# Mutating a minibinder against a DUF305 protein

Our target is a DUF305 domain-containing protein from Mesorhizobium.

Target sequence: MIAAALGLAMVLSAPTFAQTNTGAMDHGSMPMGEMTGASKAYMDAMQKMDDEMGAMKMTGKPGVDFAKMMIPHHQSAIDMAKAYLESDEKDPELVKLSNEIVAAQETEIAFLKAWLEKNDQ

Starting binder: MDEDDKIFERMLKDFQLALRFIRLLADKGLDPEVVKRMYDKTMDQFAFMYDDYVEAKREKEKKS

Predicted structure:
């Protein structure tokens, strides 16, 4: 009864893009062997997130473990959004969205940290 | 609306923002491999959050 029809169906369309044939072509993309600028920052943010999550010790308490894992995920989203804002590209929709992401995720991190202060025993 | 439902609503908003961000970057020509990695991480995060939400709801039903 989860309303499994909510936005998840739209997300399933995106896997098709990720699975679209490689085409063996390097059209319009940055060189795969070397990344600079915003692309490097996006990859670095994901690597930092993976490192932090891999180093975490899970308690076995579902709520505490959830909150601990959510913080690096939110920070990664902030890092990527800030990387876009620091880039030379100024697409109005991406600028607006990047600011929304930073604000929302910083609020969620503050909430999660406060919750952990009260509940991580 | 209880606290778990409020958290889930925020997770849905955050998830939708992330997907739009990735899609708009792809439209601007971001490297498809980077796009794929960002998408995969976003999906993993949502799956983790959703499982936690469902478990939290089940725990409250047991206490009532």
């Amino acid at each position: 009864m989860i309303a499994a029809a909510l936005g998840l169906a739209m997300v399933l369309s995106a896997p098709t893009f990720a699975q679209t044939n490689t085409g063996a072509m390097d059209h319009g993309s940055m060189p795969m062997g070397e990344m600079t600028g915003a692309s490097k920052a996006y990859m670095d943010a994901m690597q930092k997130m993976d490192d932090e999550m891999g180093a975490m010790k899970m308690t076995g308490k579902p709520g505490v473990d959830f909150a601990k894992m959510m913080i690096p995920h939110h920070q990664s989203a902030i890092d990527m959004a800030k990387a876009y804002l620091e880039s030379d590209e100024k697409d109005p929709e991406l600028v607006k969205l990047s600011n929304e992401i930073v604000a929302a995720q910083e609020t969620e991190i503050a909430f999660l940290k406060a919750w952990l202060e009260k509940n991580d025993q | 609306m209880d606290e778990d439902d409020k958290i889930f609503e925020r997770m849905l908003k955050d998830f939708q923002l992330a997907l739009r961000f990735i899609r708009l970057l792809a439209d601007k020509g971001l490297d498809p491999e980077v796009v794929k990695r960002m998408y995969d991480k976003t999906m993993d995060q949502f799956a983790f959050m959703y499982d936690d939400y469902v478990e939290a709801k089940r725990e409250k039903e047991k206490k009532s």

Every structure and binding outcome here comes from computation, and none from measurement.

## M11N/A47D/F48A

We begin with the binder's Met11, which rests on target Phe66, and its Phe48, which covers target Phe66 and Met69. Binder Ala47 makes no lasting contact. With M11N/A47D/F48A, the binder is predicted to hold the target less firmly.

Asn11 finds a hydrogen bond to target His74, but Ala48 loses touch, the binder shifts, and the bond to target Gln105 breaks. Uncovering a hydrophobic patch may contribute. The starting design remains our parent.

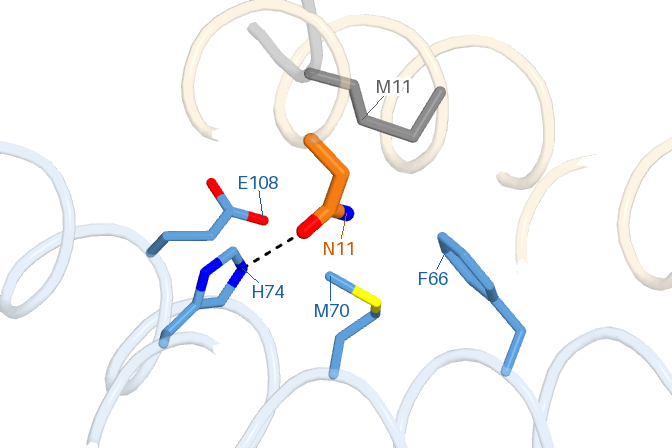
M11N near target Phe66, Met70, His74 and Glu108, with the old side chain gray, the new one orange and target residues blue. The close-ups each come from a single predicted structure, whose polar contacts are dashed; the text goes by what most predictions agree on, which may be fewer bonds.

## I7M/F15L/F48A/D52L

Binder Ile7 touches target Phe111, Phe48 and Asp52 lie against target Phe66, and Phe15 is unengaged. With these four mutations introduced, predicted affinity rises.

The binder resettles, with Met7 reaching target Phe66, Phe111, Leu112 and Trp115, and Leu52 meeting target Pro62, Asp65 and Phe66. Leucine plausibly suits this oily patch better than a carboxylate, and may compensate for the missing ring at 48. This becomes the parent.

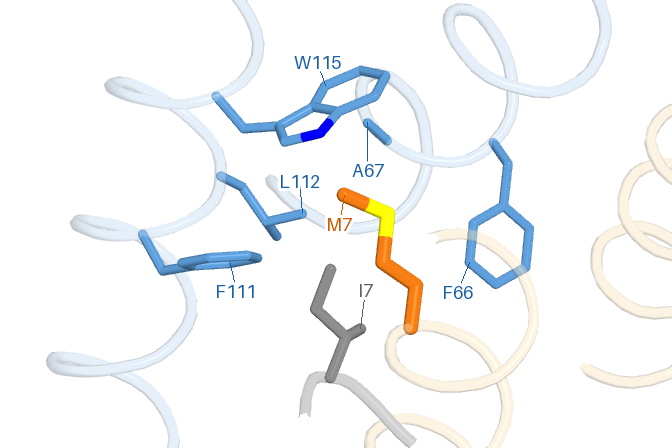
I7M beside target Phe66, Ala67, Phe111, Leu112 and Trp115.

## L24I/R37E/Q45V/A56F

Binder Leu24 meets target Glu93 and Leu94; Arg37, target Met43; Gln45, target Met49, Met53 and His73; and Ala56, target Pro62. If the binder takes on these mutations, its engagement will likely be impaired.

All those contacts survive, and Phe56 adds target Gly63, so the contacts don't explain the loss. We keep the parent.

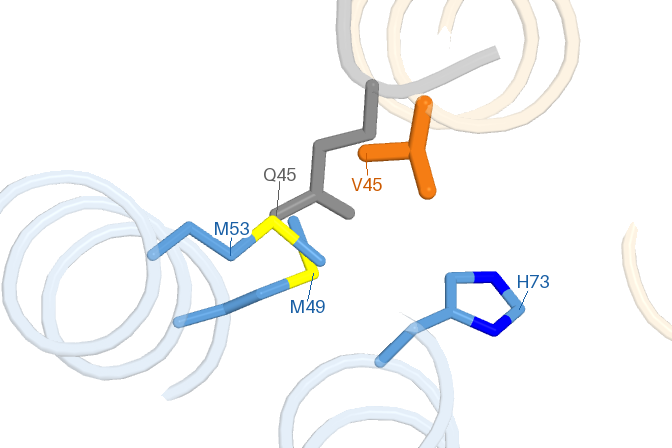
Q45V beside target Met49, Met53 and His73.

## F8D/L25A/K28R/L30F

Binder Phe8 grazes target Phe66, and Leu25 nestles against target Tyr42, Tyr84 and Leu94. Binder Lys28 pairs with target Asp91, while Leu30 touches target Tyr42. With this set, the modelled binder holds the target far less firmly.

Arg28 keeps the salt bridge and Phe30 reaches Leu25's former partners. But Ala25 and Asp8 offer almost nothing, and binder Phe21 loses target Met80 and Ala81. The hydrophobic cluster has probably loosened.

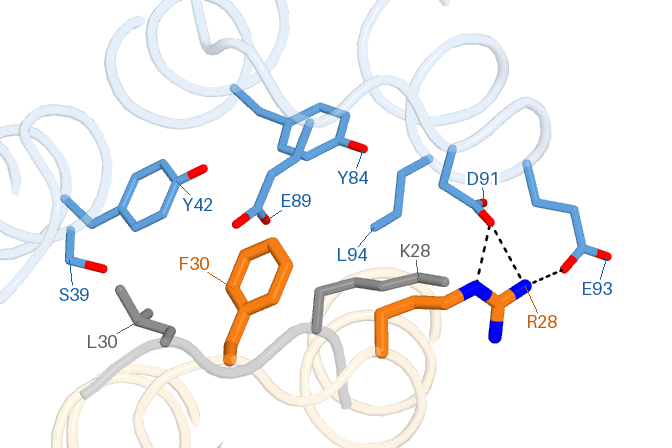
K28R and L30F near target Tyr42, Tyr84, Asp91 and Leu94.

## K28M/M38K

Here we change binder Lys28, the partner of target Asp91, and Met38, which lies on target Tyr42 and Met46. With K28M/M38K introduced, computed affinity falls sharply.

No reliable bound arrangement emerges. Removing a salt bridge could be costly, as could putting a charge among nonpolar neighbours.

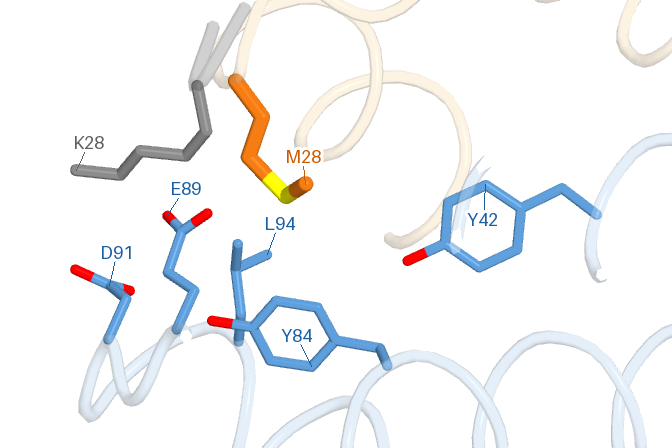
K28M near target Tyr42, Tyr84, Glu89, Asp91 and Leu94.

## R10N/L25E/G29L/M38V

Binder Arg10 forms a salt bridge with target Glu108, Leu25 and Met38 flank target Tyr42, and loop residue Gly29 is free of the target. If the binder adopts these mutations, its engagement will likely be severely impaired.

The model cannot place it convincingly. One suspect is Glu25, since burying a carboxylate means stripping away its water.

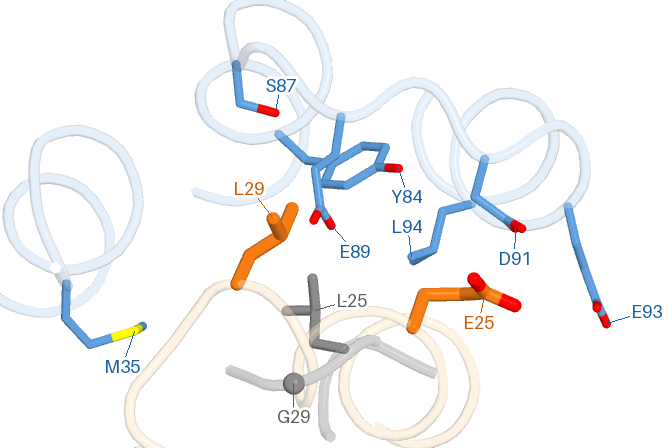
L25E and G29L, laid onto the parent's pose, near target Tyr84, Glu89, Asp91, Glu93 and Leu94.

## R10A/L24E/G29E/L30I

Again binder Arg10 and Gly29 change, now alongside Leu24, on target Glu93 and Leu94, and Leu30, on target Tyr42. With these mutations, the binder is expected to hold the target less firmly.

Look at the charges: Ala10 gives up the salt bridge, and Glu24 sits near target Asp91 and Glu93. Lost attraction and added repulsion are both plausible costs.

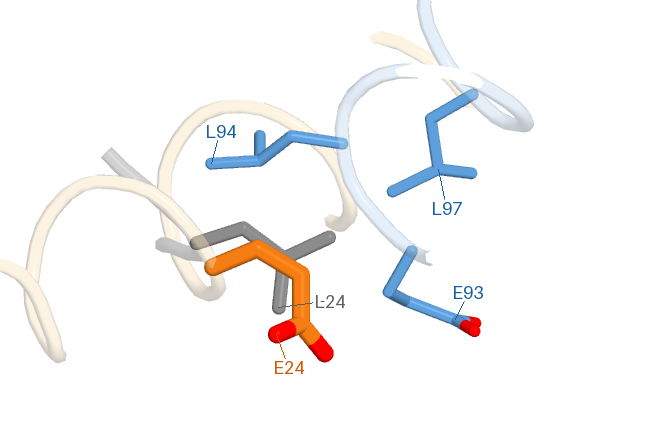
L24E beside target Glu93, Leu94 and Leu97.

## Q16L/R37M/A47D

Of these binder residues, only Arg37 consistently touches the target, at Met43. With Q16L/R37M/A47D introduced, predicted affinity falls.

Met37 keeps that contact, and the other two stay unengaged, leaving no evident explanation at the interface.

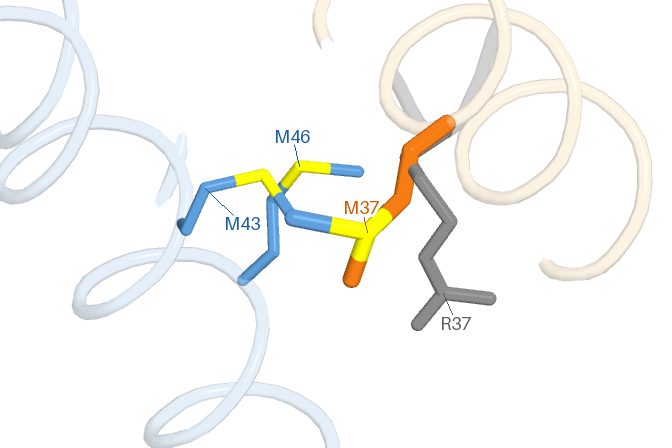
R37M beside target Met43 and Met46.

## M11N/R20K/A47D

Binder Met11 rests on target Phe66 and Arg20 on target Leu97, while Ala47 has no partner. If the binder takes on this trio, its engagement will likely be preserved.

Asn11 and Lys20 keep the same neighbours, and Asp47 adds none, which fits a neutral result. The parent stays.

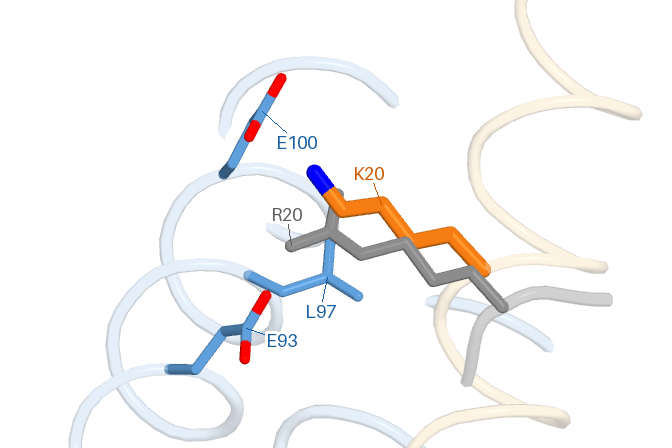
R20K near target Glu93, Leu97 and Glu100.

## M11N/A18D

Now the mutation of binder Met11, on target Phe66, comes with one at Ala18, which makes no regular contact. With M11N/A18D, the binder is predicted to hold the target far more firmly.

Asn11 hydrogen-bonds to target His74 and Glu108, and Asp18 to target His73 and Gln105. Short polar side chains appear to suit this polar middle of the site. Since M11N brought no gain in the previous variant, Asp18 may help seat the network, though neither is tested alone. We carry both forward.

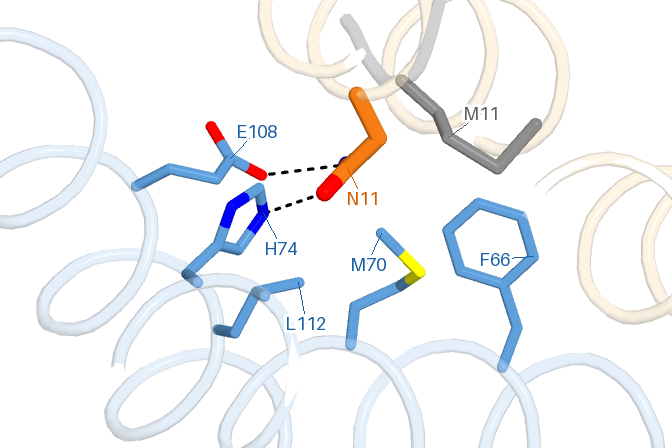
M11N among target Phe66, Met70, His74, Glu108 and Leu112.

## M7F/L24A/E33Q

Binder Met7 touches target Phe66, Leu112 and Trp115; Leu24, target Glu93 and Leu94; and Glu33, target Met32. With these mutations introduced, modelled affinity drops steeply.

Phe7 meets only target Phe111 and Trp115, Ala24 only target Leu94, and Gln33 nothing. Binder Asn11 also loses its hydrogen bonds, perhaps because the rigid ring nearby displaces the helix.

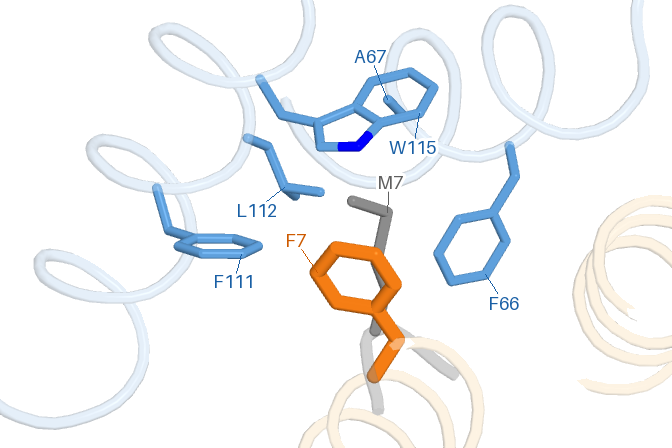
M7F beside target Phe66, Ala67, Phe111, Leu112 and Trp115.

## E33M/E55M

Binder Glu33 touches target Met32, and Glu55 touches target Pro62. If both become methionine, engagement will likely be preserved.

Met55 stays on the proline and Met33 disengages, while binder Asp18 loses its bond to target His73. Neither peripheral charge seems essential. The parent is unchanged.

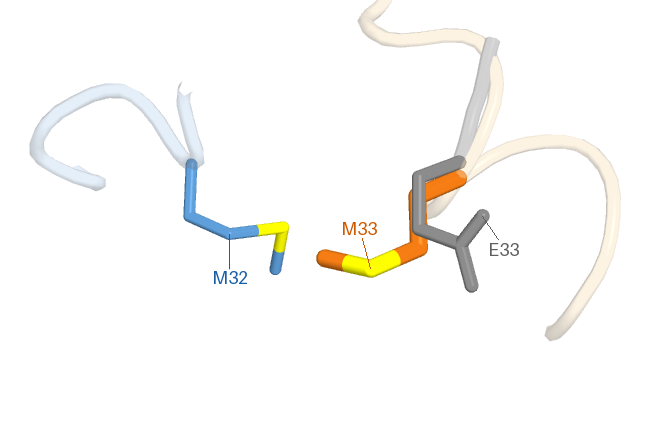
E33M near target Met32.

## R10L/D14Q/L15Y

Binder Arg10 pairs with target Glu108, and Leu15 touches target His73. Binder Asp14 has a backbone hydrogen bond with target Gln105, but its charge lies close to Glu108. With these mutations, the predicted hold is far weaker.

Gln14 bonds to target His74 and Gln105, yet the salt bridge disappears, Tyr15 disengages, and binder Asn11 loses its hydrogen bonds. Relieving one repulsion apparently cannot repay a disrupted network.

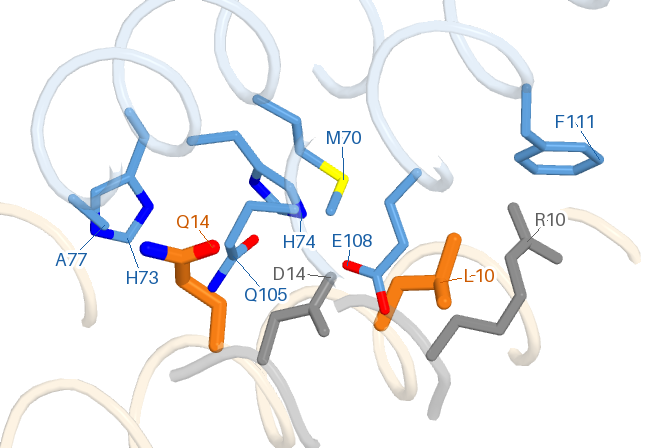
D14Q and R10L near target His73, His74, Gln105, Glu108 and Phe111.

## M7I/N11Y/K28H/M38V

Binder Met7 lies on target Phe66, Leu112 and Trp115, and Asn11 bonds to target His74 and Glu108. Binder Lys28 pairs with target Asp91, and Met38 touches target Tyr42 and Met46. With this set introduced, computed affinity falls sharply.

Tyr11 fits against the target without those hydrogen bonds, and His28 offers a hydrogen bond in place of a salt bridge. Ile7 loses target Leu112, and Val38 target Tyr42. The cost may be shared widely.

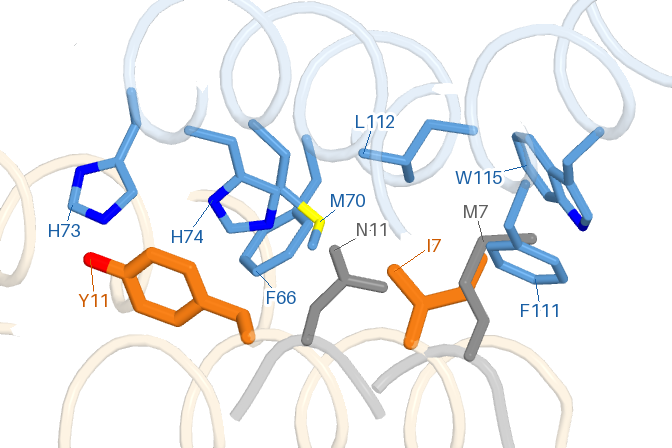
N11Y and M7I near target Phe66, Met70, His73, His74, Leu112 and Trp115.

## L24F/Q45N/E55V

Binder Leu24 meets target Glu93 and Leu94; Gln45, target Met53 and His73; and Glu55, target Pro62. If the binder takes on these mutations, its engagement will likely be greatly impaired.

We get no trustworthy complex to inspect. Phe24 might be too bulky, or Asn45 too short.

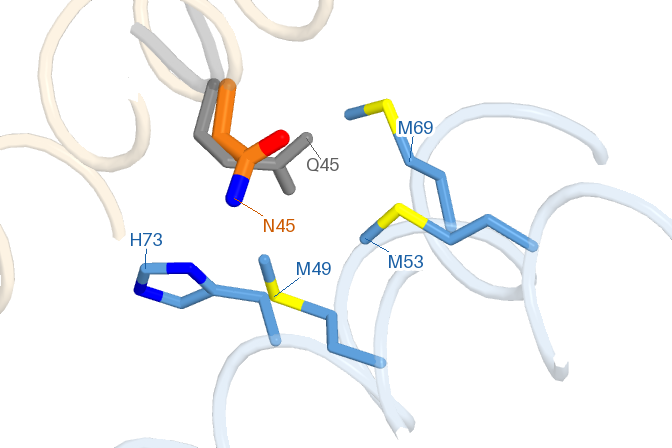
Q45N, laid onto the parent's pose, near target Met49, Met53, Met69 and His73.

## L15F/R20L/L24F/A56L

Binder Leu15 touches target His73, Arg20 pairs with target Glu93, Leu24 meets target Glu93 and Leu94, and Ala56 touches target Pro62. With these mutations, the binder is expected to hold the target far less firmly.

Phe15, Phe24 and Leu56 each find a new neighbour, but the salt bridge goes, as does binder Asn11's bond to target Glu108. Extra hydrophobic surface seems a poor exchange for those polar links.

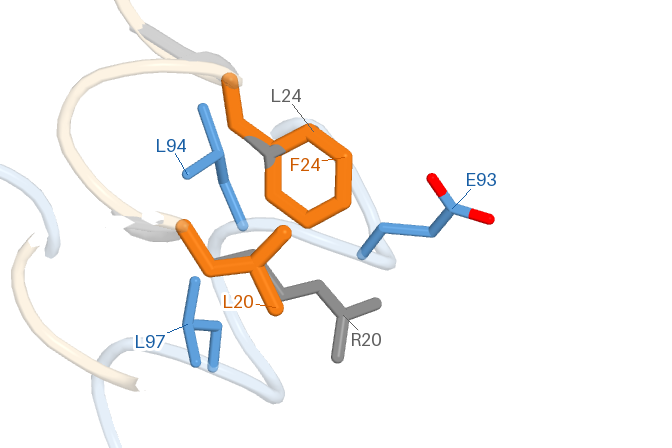
L24F and R20L near target Glu93, Leu94 and Leu97, with the old binder laid onto the new pose.

## Y39H/A56M/K62A

Binder Ala56 touches target Pro62, while binder Tyr39 and Lys62 make no lasting contact. With Y39H/A56M/K62A introduced, predicted affinity rises.

Met56 extends across target Pro62, Gly63 and Phe66, and binder Gln45 gains a hydrogen bond to the backbone of target Met69. Methionine's flexible reach may help, though His39 and Ala62, still unengaged, could act indirectly. This becomes the parent.

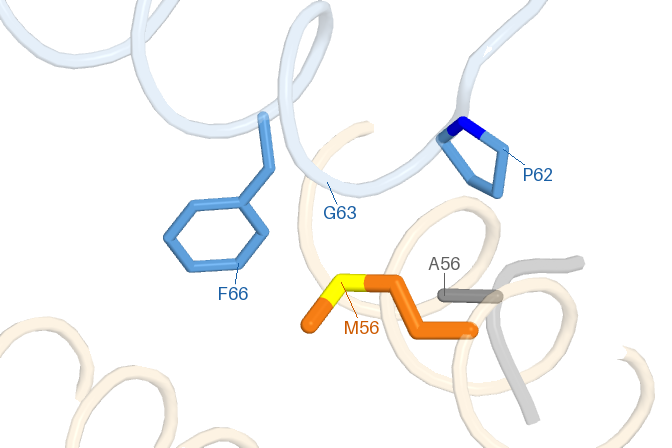
A56M beside target Pro62, Gly63 and Phe66.

## F21V/A26V/D31P/Q45V

Binder Phe21 sits among target Tyr42, Met80, Ala81, Tyr84, Leu94, Leu97 and Ile101. Binder Gln45 bonds to the target backbone, while Ala26 and Asp31 have no partners. If the binder adopts these mutations, its engagement will likely be severely impaired.

No credible placement is found. Valine probably cannot fill the ring's pocket, although the other mutations may contribute.

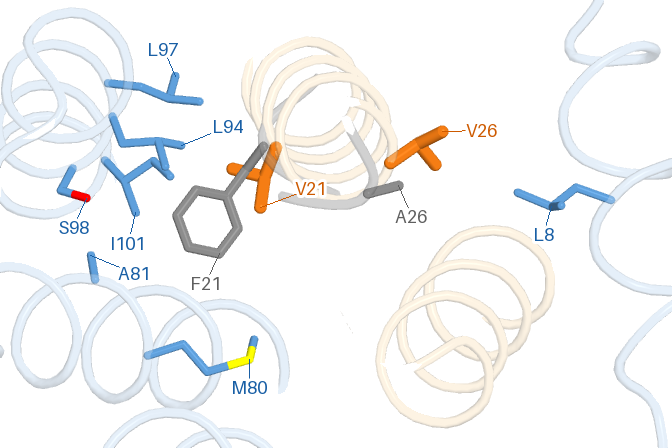
F21V and A26V near target Met80, Ala81, Leu94, Leu97 and Ile101.

## R37K/Q45M

Binder Arg37 lies on target Met43 and Met46, and Gln45 touches target Met70 and His73 while bonding to the Met69 backbone. With R37K/Q45M, the binder is predicted to hold the target about as firmly.

Lys37 keeps its neighbours. Met45 trades the hydrogen bond for contact with target Met53 and Met69, suggesting that reach matters more here than polarity. We keep the parent.

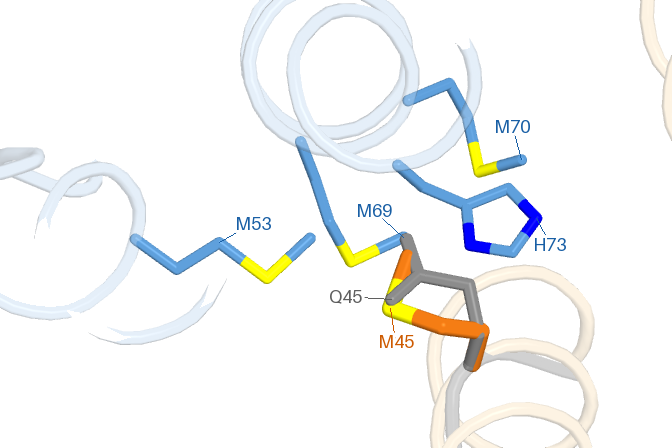
Q45M among target Met53, Met69, Met70 and His73.

## What this target wants

The best design combines I7M/F15L/F48A/D52L, M11N/A18D and Y39H/A56M/K62A, and is predicted to bind far better than the start.

Final binder: MDEDDKMFERNLKDLQLDLRFIRLLADKGLDPEVVKRMHDKTMDQFAAMYDLYVEMKREKEAKS

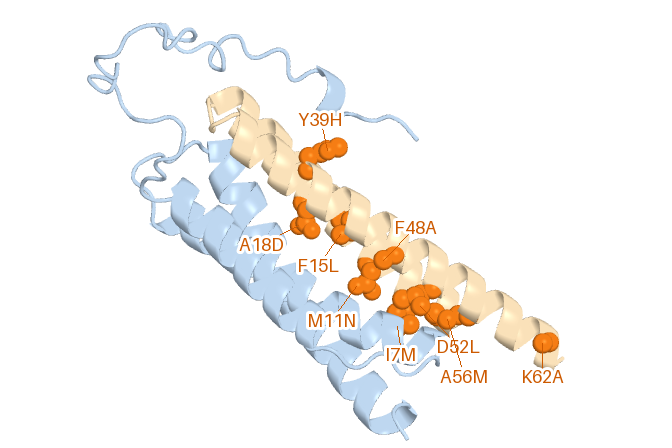
The final complex, with the target pale blue, the binder pale orange and side chains that differ from the start as orange spheres.

Because mutations came in groups, our lessons about single positions are inferences. The predictions favor two hydrophobic anchors. One is binder Phe21, supported by Leu24, Leu25 and Met38, on the target surface around Tyr42, Tyr84 and Leu94. The other is binder Met7, Leu52 and Met56, flexible aliphatic side chains around target Phe66.

Between them, the predictions favor short polar residues: binder Asn11 for target His74 and Glu108, and binder Asp18 for target His73 and Gln105. Binder position 45 appears to need the length of glutamine or methionine. Positive charges at binder Arg10, Lys28 and Lys41 complement target Glu108, Asp91 and Asp50, although Lys41 is never varied.

What the predictions disfavor is shrinking the anchors or putting charges into them, placing aromatic rings at binder positions 7, 11 or 24, and trading the polar network for more hydrophobic bulk.